A tyrosine in a surface loop marks this site on bacterial translation initiation factor IF-1, with a leucine two positions along and hydrophobic strand residues nearby. A 94-residue minibinder meets the patch with its first and third helices.

Target sequence: MKSKEEVIVVEGVVRETLPNAMFSVEIEGGHVVLGHVSGKMRMNYIRILPGDQVTLEISPYDLTKGRIVSRHKKSIGNVAGGS

Starting binder: SAEQQRRNNIRLLRFLLQRLEIFREIVPHAPAGELNEHKRRLRELLRESKRAGPRRVYELRREIGRLIEKINRYLQEAKRQHERREREEGRRNQ

Predicted complex (target, then binder):
Amino acid sequence: MKSKEEVIVVEGVVRETLPNAMFSVEIEGGHVVLGHVSGKMRMNYIRILPGDQVTLEISPYDLTKGRIVSRHKKSIGNVAGGS
Amino acid sequence: SAEQQRRNNIRLLRFLLQRLEIFREIVPHAPAGELNEHKRRLRELLRESKRAGPRRVYELRREIGRLIEKINRYLQEAKRQHERREREEGRRNQ
Repeated sequence: MKSKEEVIVVEGVVRETLPNAMFSVEIEGGHVVLGHVSGKMRMNYIRILPGDQVTLEISPYDLTKGRIVSRHKKSIGNVAGGS
Repeated sequence: SAEQQRRNNIRLLRFLLQRLEIFREIVPHAPAGELNEHKRRLRELLRESKRAGPRRVYELRREIGRLIEKINRYLQEAKRQHERREREEGRRNQ
């Protein structure tokens, strides 16, 4: 009996909304994955917009897709540097 | 900028190597030869990314992308084999 699925947890920034509640999400290294919203977030009617920071769970079987499990407000505003 | 691209390449390659280490632990029956070849190629790209000049870092990004596609096909095939084994074991256990 399995106790838990192993996943890799990463953070990314939503770049585009796509059809069917999918999102283009940029993670470490500029790698873009296809994110789909978790059932829990859908039940809570969480809206996701470009620029939002999200947490994804990525399957060990697919480097190109992830499941979005939480949304965070954009947190970059406290960094003063960079053009 | 080329320096930003270098950092991105290195971070992405480290991420990919970590993913393949996890995969090996979860799916020990997957063909080890091809997995080891992918890891070797990722390590070569990582070493080259640390030393590459500005033009080369953009070429390396393309090579990383192609390797991701090959790795993903390998991973998806391993998933299909796993799912087939579970269905066959379920039928035999009647």

All structures here are modeled, so read every effect on binding as a prediction rather than a measurement. Each design makes replacements in the incumbent, the best binder so far, and is compared with it.

## Design 1: N8D and I68V

Binder N8, in helix 1, rests against target G29, while I68, in helix 3, contacts target H31 and L63. Together the replacements are predicted to be damaging, leaving no reliable binding pose. The added charge, the smaller hydrophobic side chain or both could be responsible.

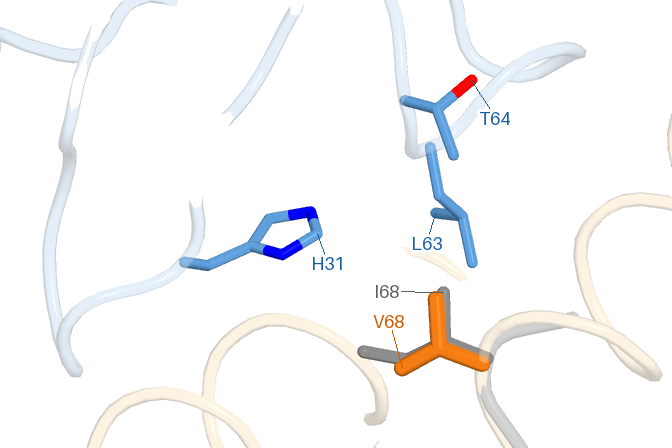
I68V near target H31, L63 and T64, with the old side chain gray, the new one orange and target residues blue. The close-ups each come from a single predicted structure, whose polar contacts are dashed; the text follows the consensus of the predictions, so the two can differ.

## Design 2: L12R

In helix 1, L12 lies against target H31. Arginine here is predicted to be damaging, and the binder's placement becomes uncertain. A long, charged side chain probably covers the histidine ring less well than leucine.

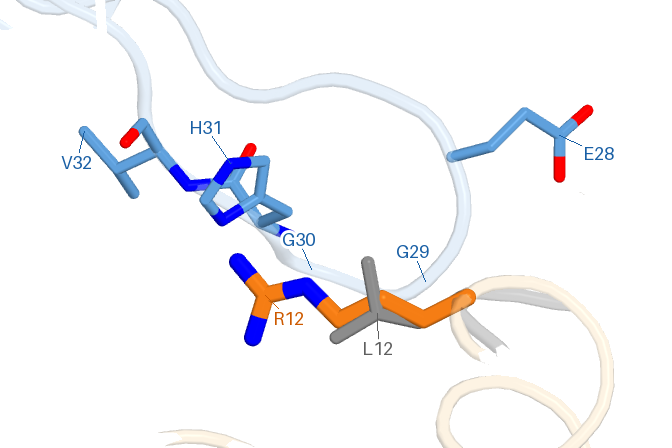
L12R overlaid on the earlier pose, beside target E28 through V32.

## Design 3: R61H

Binder R61, in helix 3, has no consistent partner on the target. The prediction for histidine is damaging, with no dependable pose. The incumbent's contacts do not explain this.

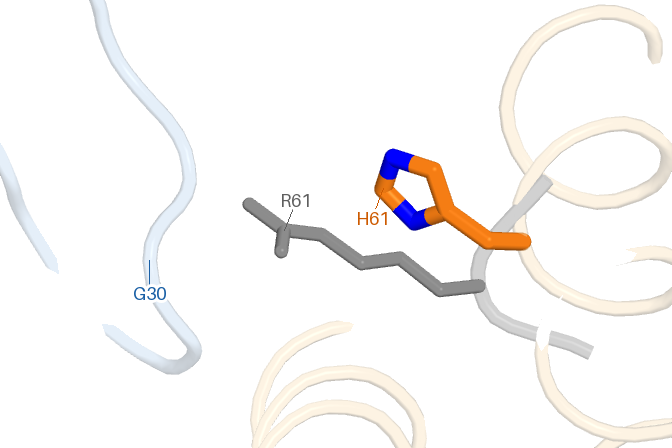
R61H beside target G30.

## Design 4: R61L

Leucine now replaces the same arginine, which lacks a steady contact. This too is predicted to be damaging, and docking is uncertain. Both replacements sacrifice length and positive charge, so either property may matter.

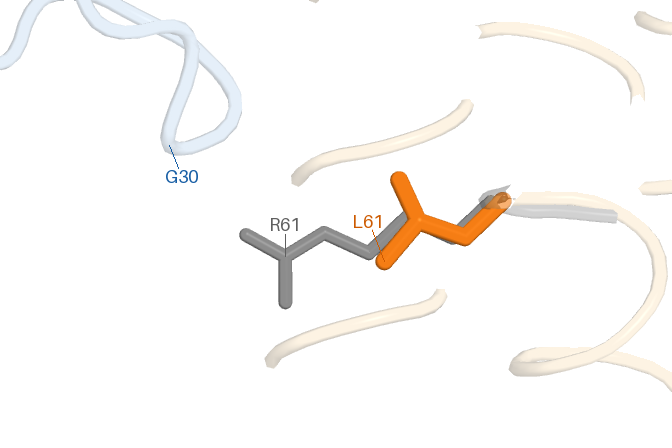
R61L overlaid on the earlier pose, near target G30.

## Design 5: I26R and N72Y

I26, in helix 1, touches target E6 and P60. N72, in helix 3, sits against target D62 and hydrogen bonds to it and to the target's L63 backbone. The pair is predicted to be severely damaging, with no credible pose. A packing contact and a polar anchor change together, so neither can be singled out.

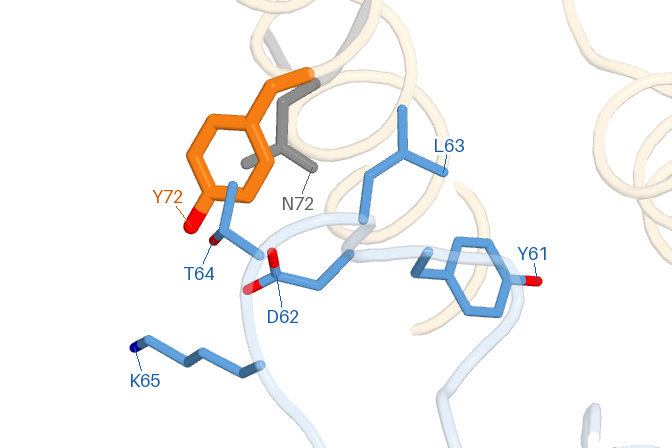
N72Y overlaid on the earlier pose, beside target Y61 through K65.

## Design 6: F23V

The ring of F23, in helix 1, leans on target P60 and Y61. Valine comes out as damaging in the prediction, which finds no settled pose. Proline and tyrosine rings make good partners for an aromatic face, something valine cannot offer.

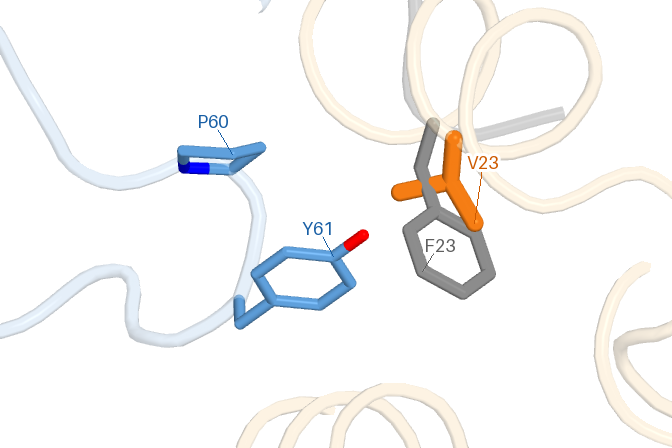
F23V beside target P60 and Y61.

## Design 7: R19L

R19, in helix 1, lies across target I8 and L63 and hydrogen bonds to the target backbone at S59 and D62. Leucine is predicted to be tolerated, faring about the same, and the incumbent stays. L19 keeps both hydrophobic contacts without the hydrogen bonds, while binder L16 and I71 lose touch with target L63. Nonpolar packing may be this position's main job.

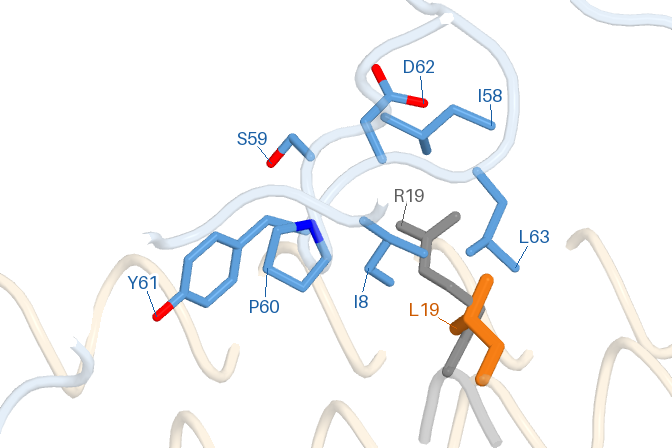
R19L among target I8 and I58 through L63.

## Design 8: H82Y

H82, far along helix 3, only grazes target Y61. Tyrosine is predicted to be damaging, and no clear pose emerges. A larger neutral ring seems a poor match for this edge of the site.

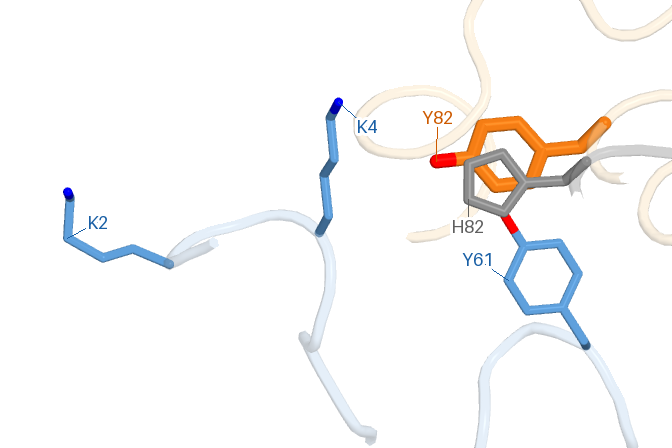
H82Y near target K2, K4 and Y61.

## Design 9: H82R

Arginine takes the place of the histidine brushing target Y61. The replacement is predicted to be advantageous and joins the incumbent. R82 hydrogen bonds to that tyrosine, though binder N72 loses its packing against target D62. A long, flexible donor probably reaches the tyrosine more readily than either ring does.

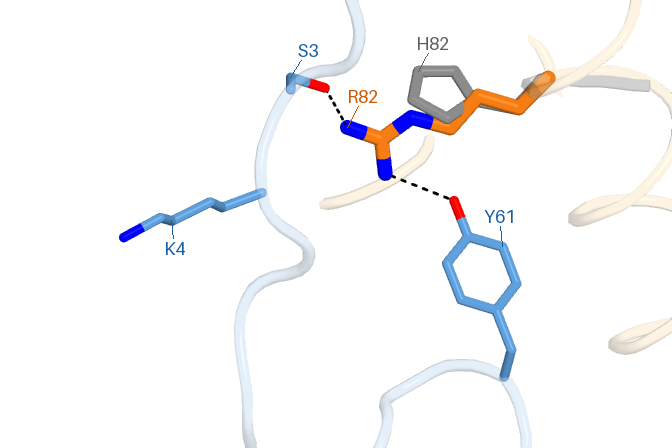
H82R near target S3, K4 and Y61, with the old binder overlaid on the new pose.

## Design 10: F15W and L75I

F15, in helix 1, contacts target I27 and E28, and L75, in helix 3, contacts target Y61 and L63. Modeling finds the combination strongly damaging and cannot place the binder reliably. Tryptophan may crowd its neighbors, or isoleucine's branching may spoil the fit against the loop.

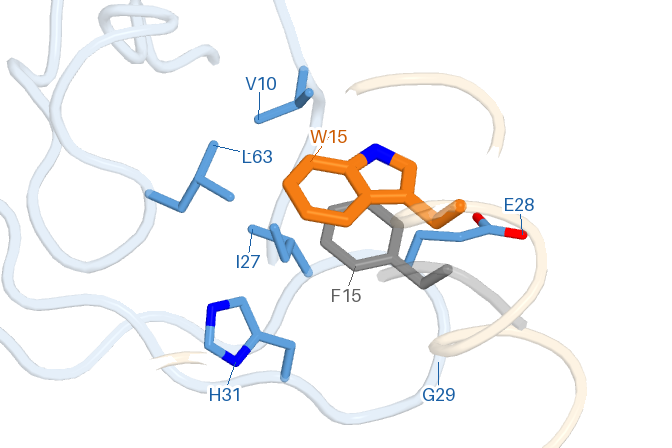
F15W among target V10, I27, E28, H31 and L63.

## Design 11: N72Y

This time N72 changes alone, from an incumbent in which it hydrogen bonds to target D62 and the L63 backbone. Tyrosine is predicted to be severely damaging, with no trustworthy pose. Its bulky ring probably cannot reproduce the small amide's close-range bonds.

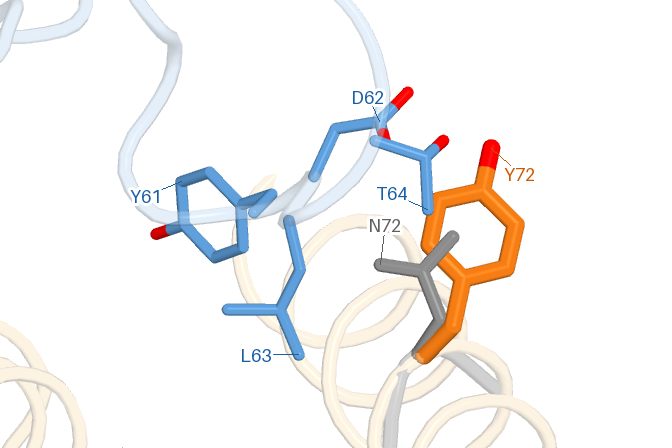
N72Y overlaid on the earlier pose, beside target Y61 through T64.

## Design 12: N72Q

Glutamine keeps the amide that N72 presents to target D62 and L63, but adds a methylene. The predicted effect is damaging. Q72 merely skims target Y61, D62 and L63, suggesting that the hydrogen bonds depend on asparagine's exact reach.

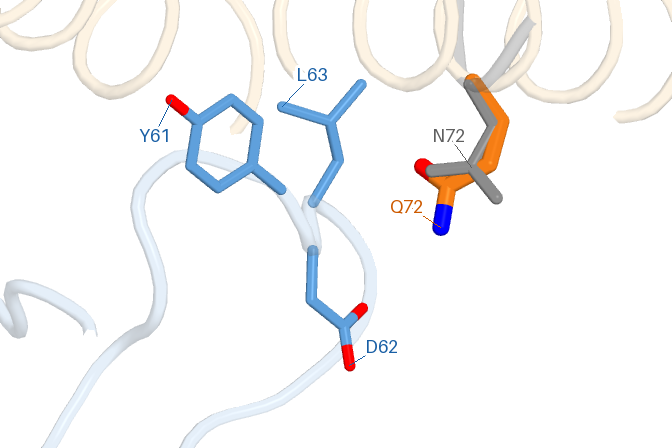
N72Q beside target Y61, D62 and L63, with the old binder overlaid on the new pose.

## Design 13: I26T

Binder I26 rests on target E6 and P60. Threonine, similarly branched but smaller and more polar, is predicted to be damaging. T26 loses the proline and hardly reaches the glutamate, so the missing hydrocarbon surface is the likely cost.

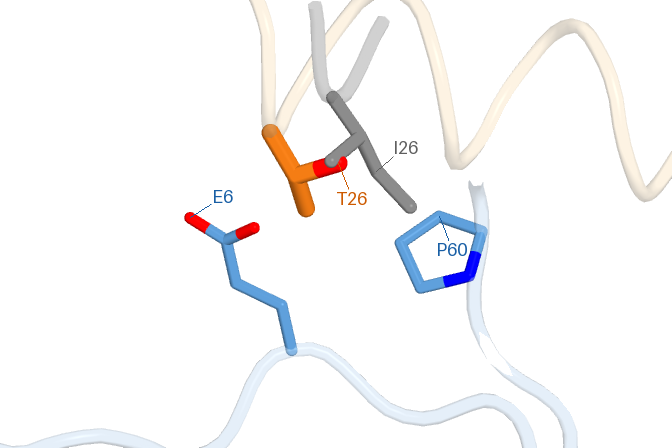
I26T beside target E6 and P60.

## Design 14: Q5I and G90R

Neither Q5, early in helix 1, nor G90, late in helix 3, touches the target consistently. Replacing both is predicted to be advantageous, and both carry forward alongside R82. The new residues make no steady contacts either, so the interface does not explain the gain. Replacing glycine might stabilize the helix, but neither replacement is tested alone.

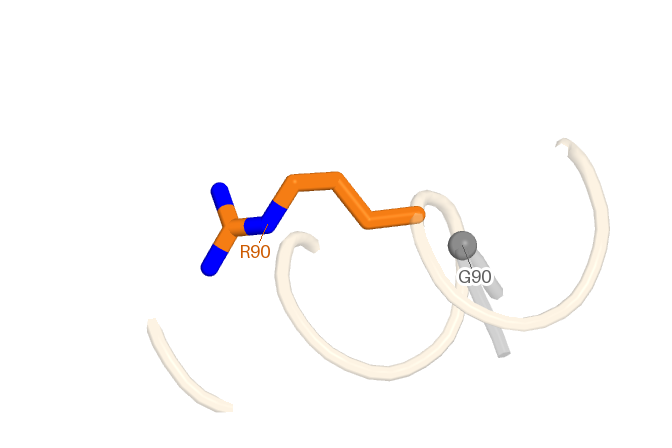
G90R with the old binder overlaid on the new pose and no target residue close enough to draw.

## Design 15: R19F and I26K

Binder R19 contacts target I8 and L63 and bonds to the loop's backbone, while I26 now touches target S3, E6 and P60. This pair is predicted to be highly damaging and yields no convincing pose. One replacement removes hydrogen bonds and the other puts charge at a packing position; this design cannot separate their effects.

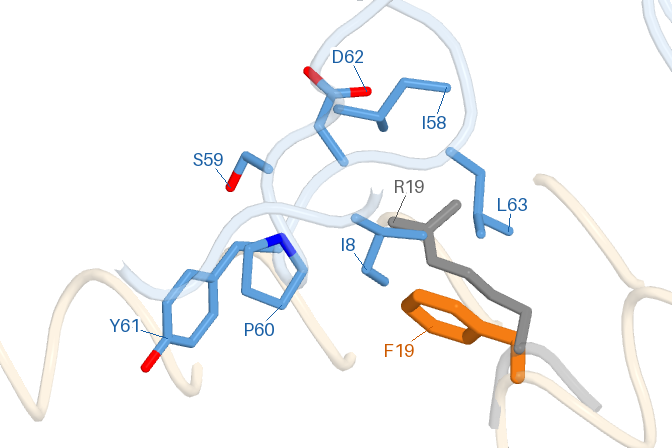
R19F overlaid on the earlier pose, among target I8 and I58 through L63.

## Design 16: F23L

Leucine replaces the binder ring that sits on target P60 and Y61. The prediction is severely damaging, with the pose unresolved. As with valine, hydrophobicity alone appears insufficient, pointing to a need for phenylalanine's size or flat face.

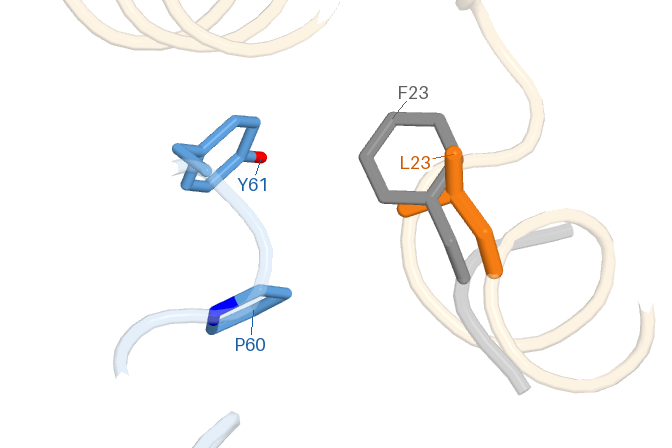
F23L overlaid on the earlier pose, beside target P60 and Y61.

## Design 17: N72Y

In the current incumbent, N72 again packs against target D62 and keeps its hydrogen bonds to target D62 and L63. Tyrosine is once more predicted to be strongly damaging, without a reliable pose. The changes near the binder's ends apparently do not ease the need for a compact amide.

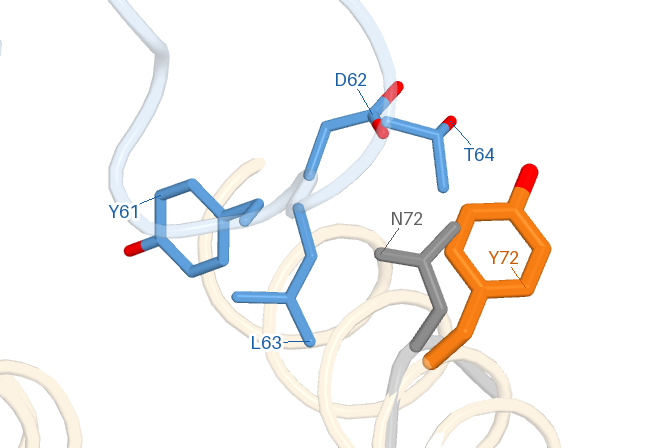
N72Y superimposed on the earlier pose, near target Y61 through T64.

## Design 18: N8E

Binder N8 sits against target G29. Glutamate is predicted to be severely damaging, and the binder has no well-defined placement. Repulsion from target E26 or E28 is plausible, and would also fit the design containing N8D.

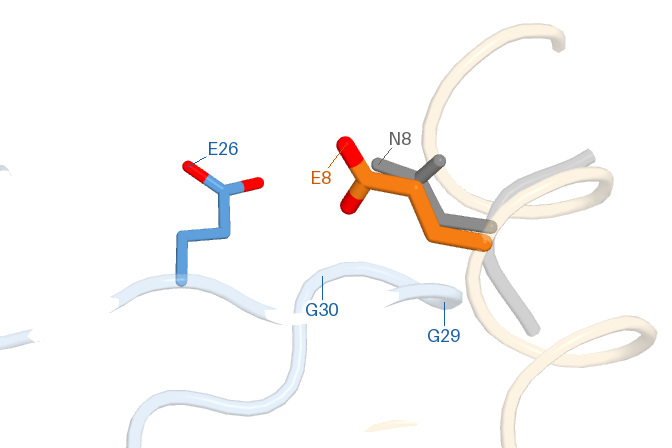
N8E near target E26, G29 and G30.

## Design 19: R19F

Here R19 alone changes, having packed against target I8 and L63 and bonded to the target's S59 and D62 backbone. Phenylalanine is predicted to be advantageous and enters the incumbent. F19 keeps target I8 and L63 and adds I58 and P60, although binder I71 loses contact with target L63. The ring probably fills this hydrophobic patch better than leucine or arginine. That implicates I26K, alone or in combination with F19, in design 15's outcome.

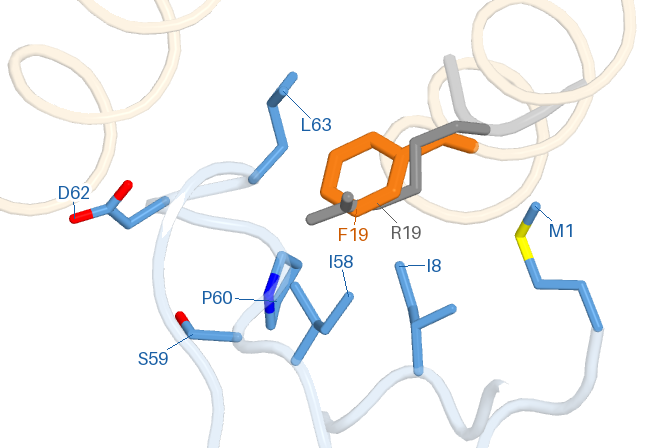
R19F among target M1, I8, I58, P60 and L63.

## What the target wants

The best design overall carries Q5I, R19F, H82R and G90R. It is predicted to be far better than the start, and its interface is modeled with confidence.

Final binder: SAEQIRRNNIRLLRFLLQFLEIFREIVPHAPAGELNEHKRRLRELLRESKRAGPRRVYELRREIGRLIEKINRYLQEAKRQRERREREERRRNQ

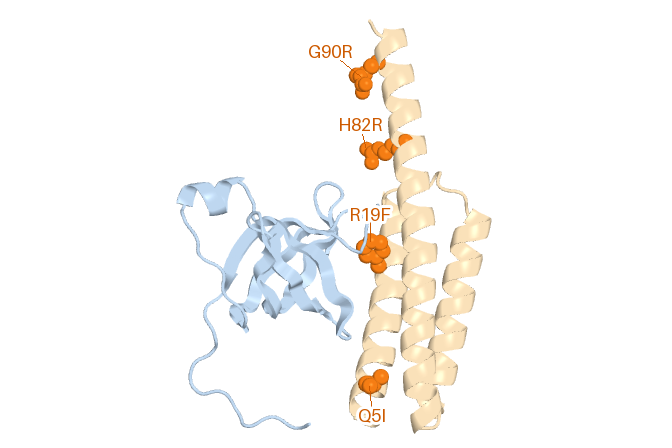
The whole final complex, with the target pale blue, the binder pale orange and side chains that differ from the start as orange spheres.

The predictions favor a hydrophobic face on helix 1. Aromatic F19 covers target I8, I58, P60 and L63, F23 meets target P60 and Y61, and F15 lies on target M1, V10, I27 and E28. Aliphatic L12 and I26 flank these rings, with neutral N8 beside target G29.

On helix 3, they favor I68 and L75 around target L63, supported by well-placed polar groups. N72 supplies a short amide for target D62 and the L63 backbone. R82 hydrogen bonds to target Y61 and, in the final model, forms a salt bridge with target E6. Binder R61 there reaches the target backbone at G29 and G30, which may explain the preference for arginine.

The predictions argue against acid at binder position 8, arginine at 12, losing the ring at 23, a smaller polar residue at 26, shortening 61, enlarging 72 and tyrosine at 82.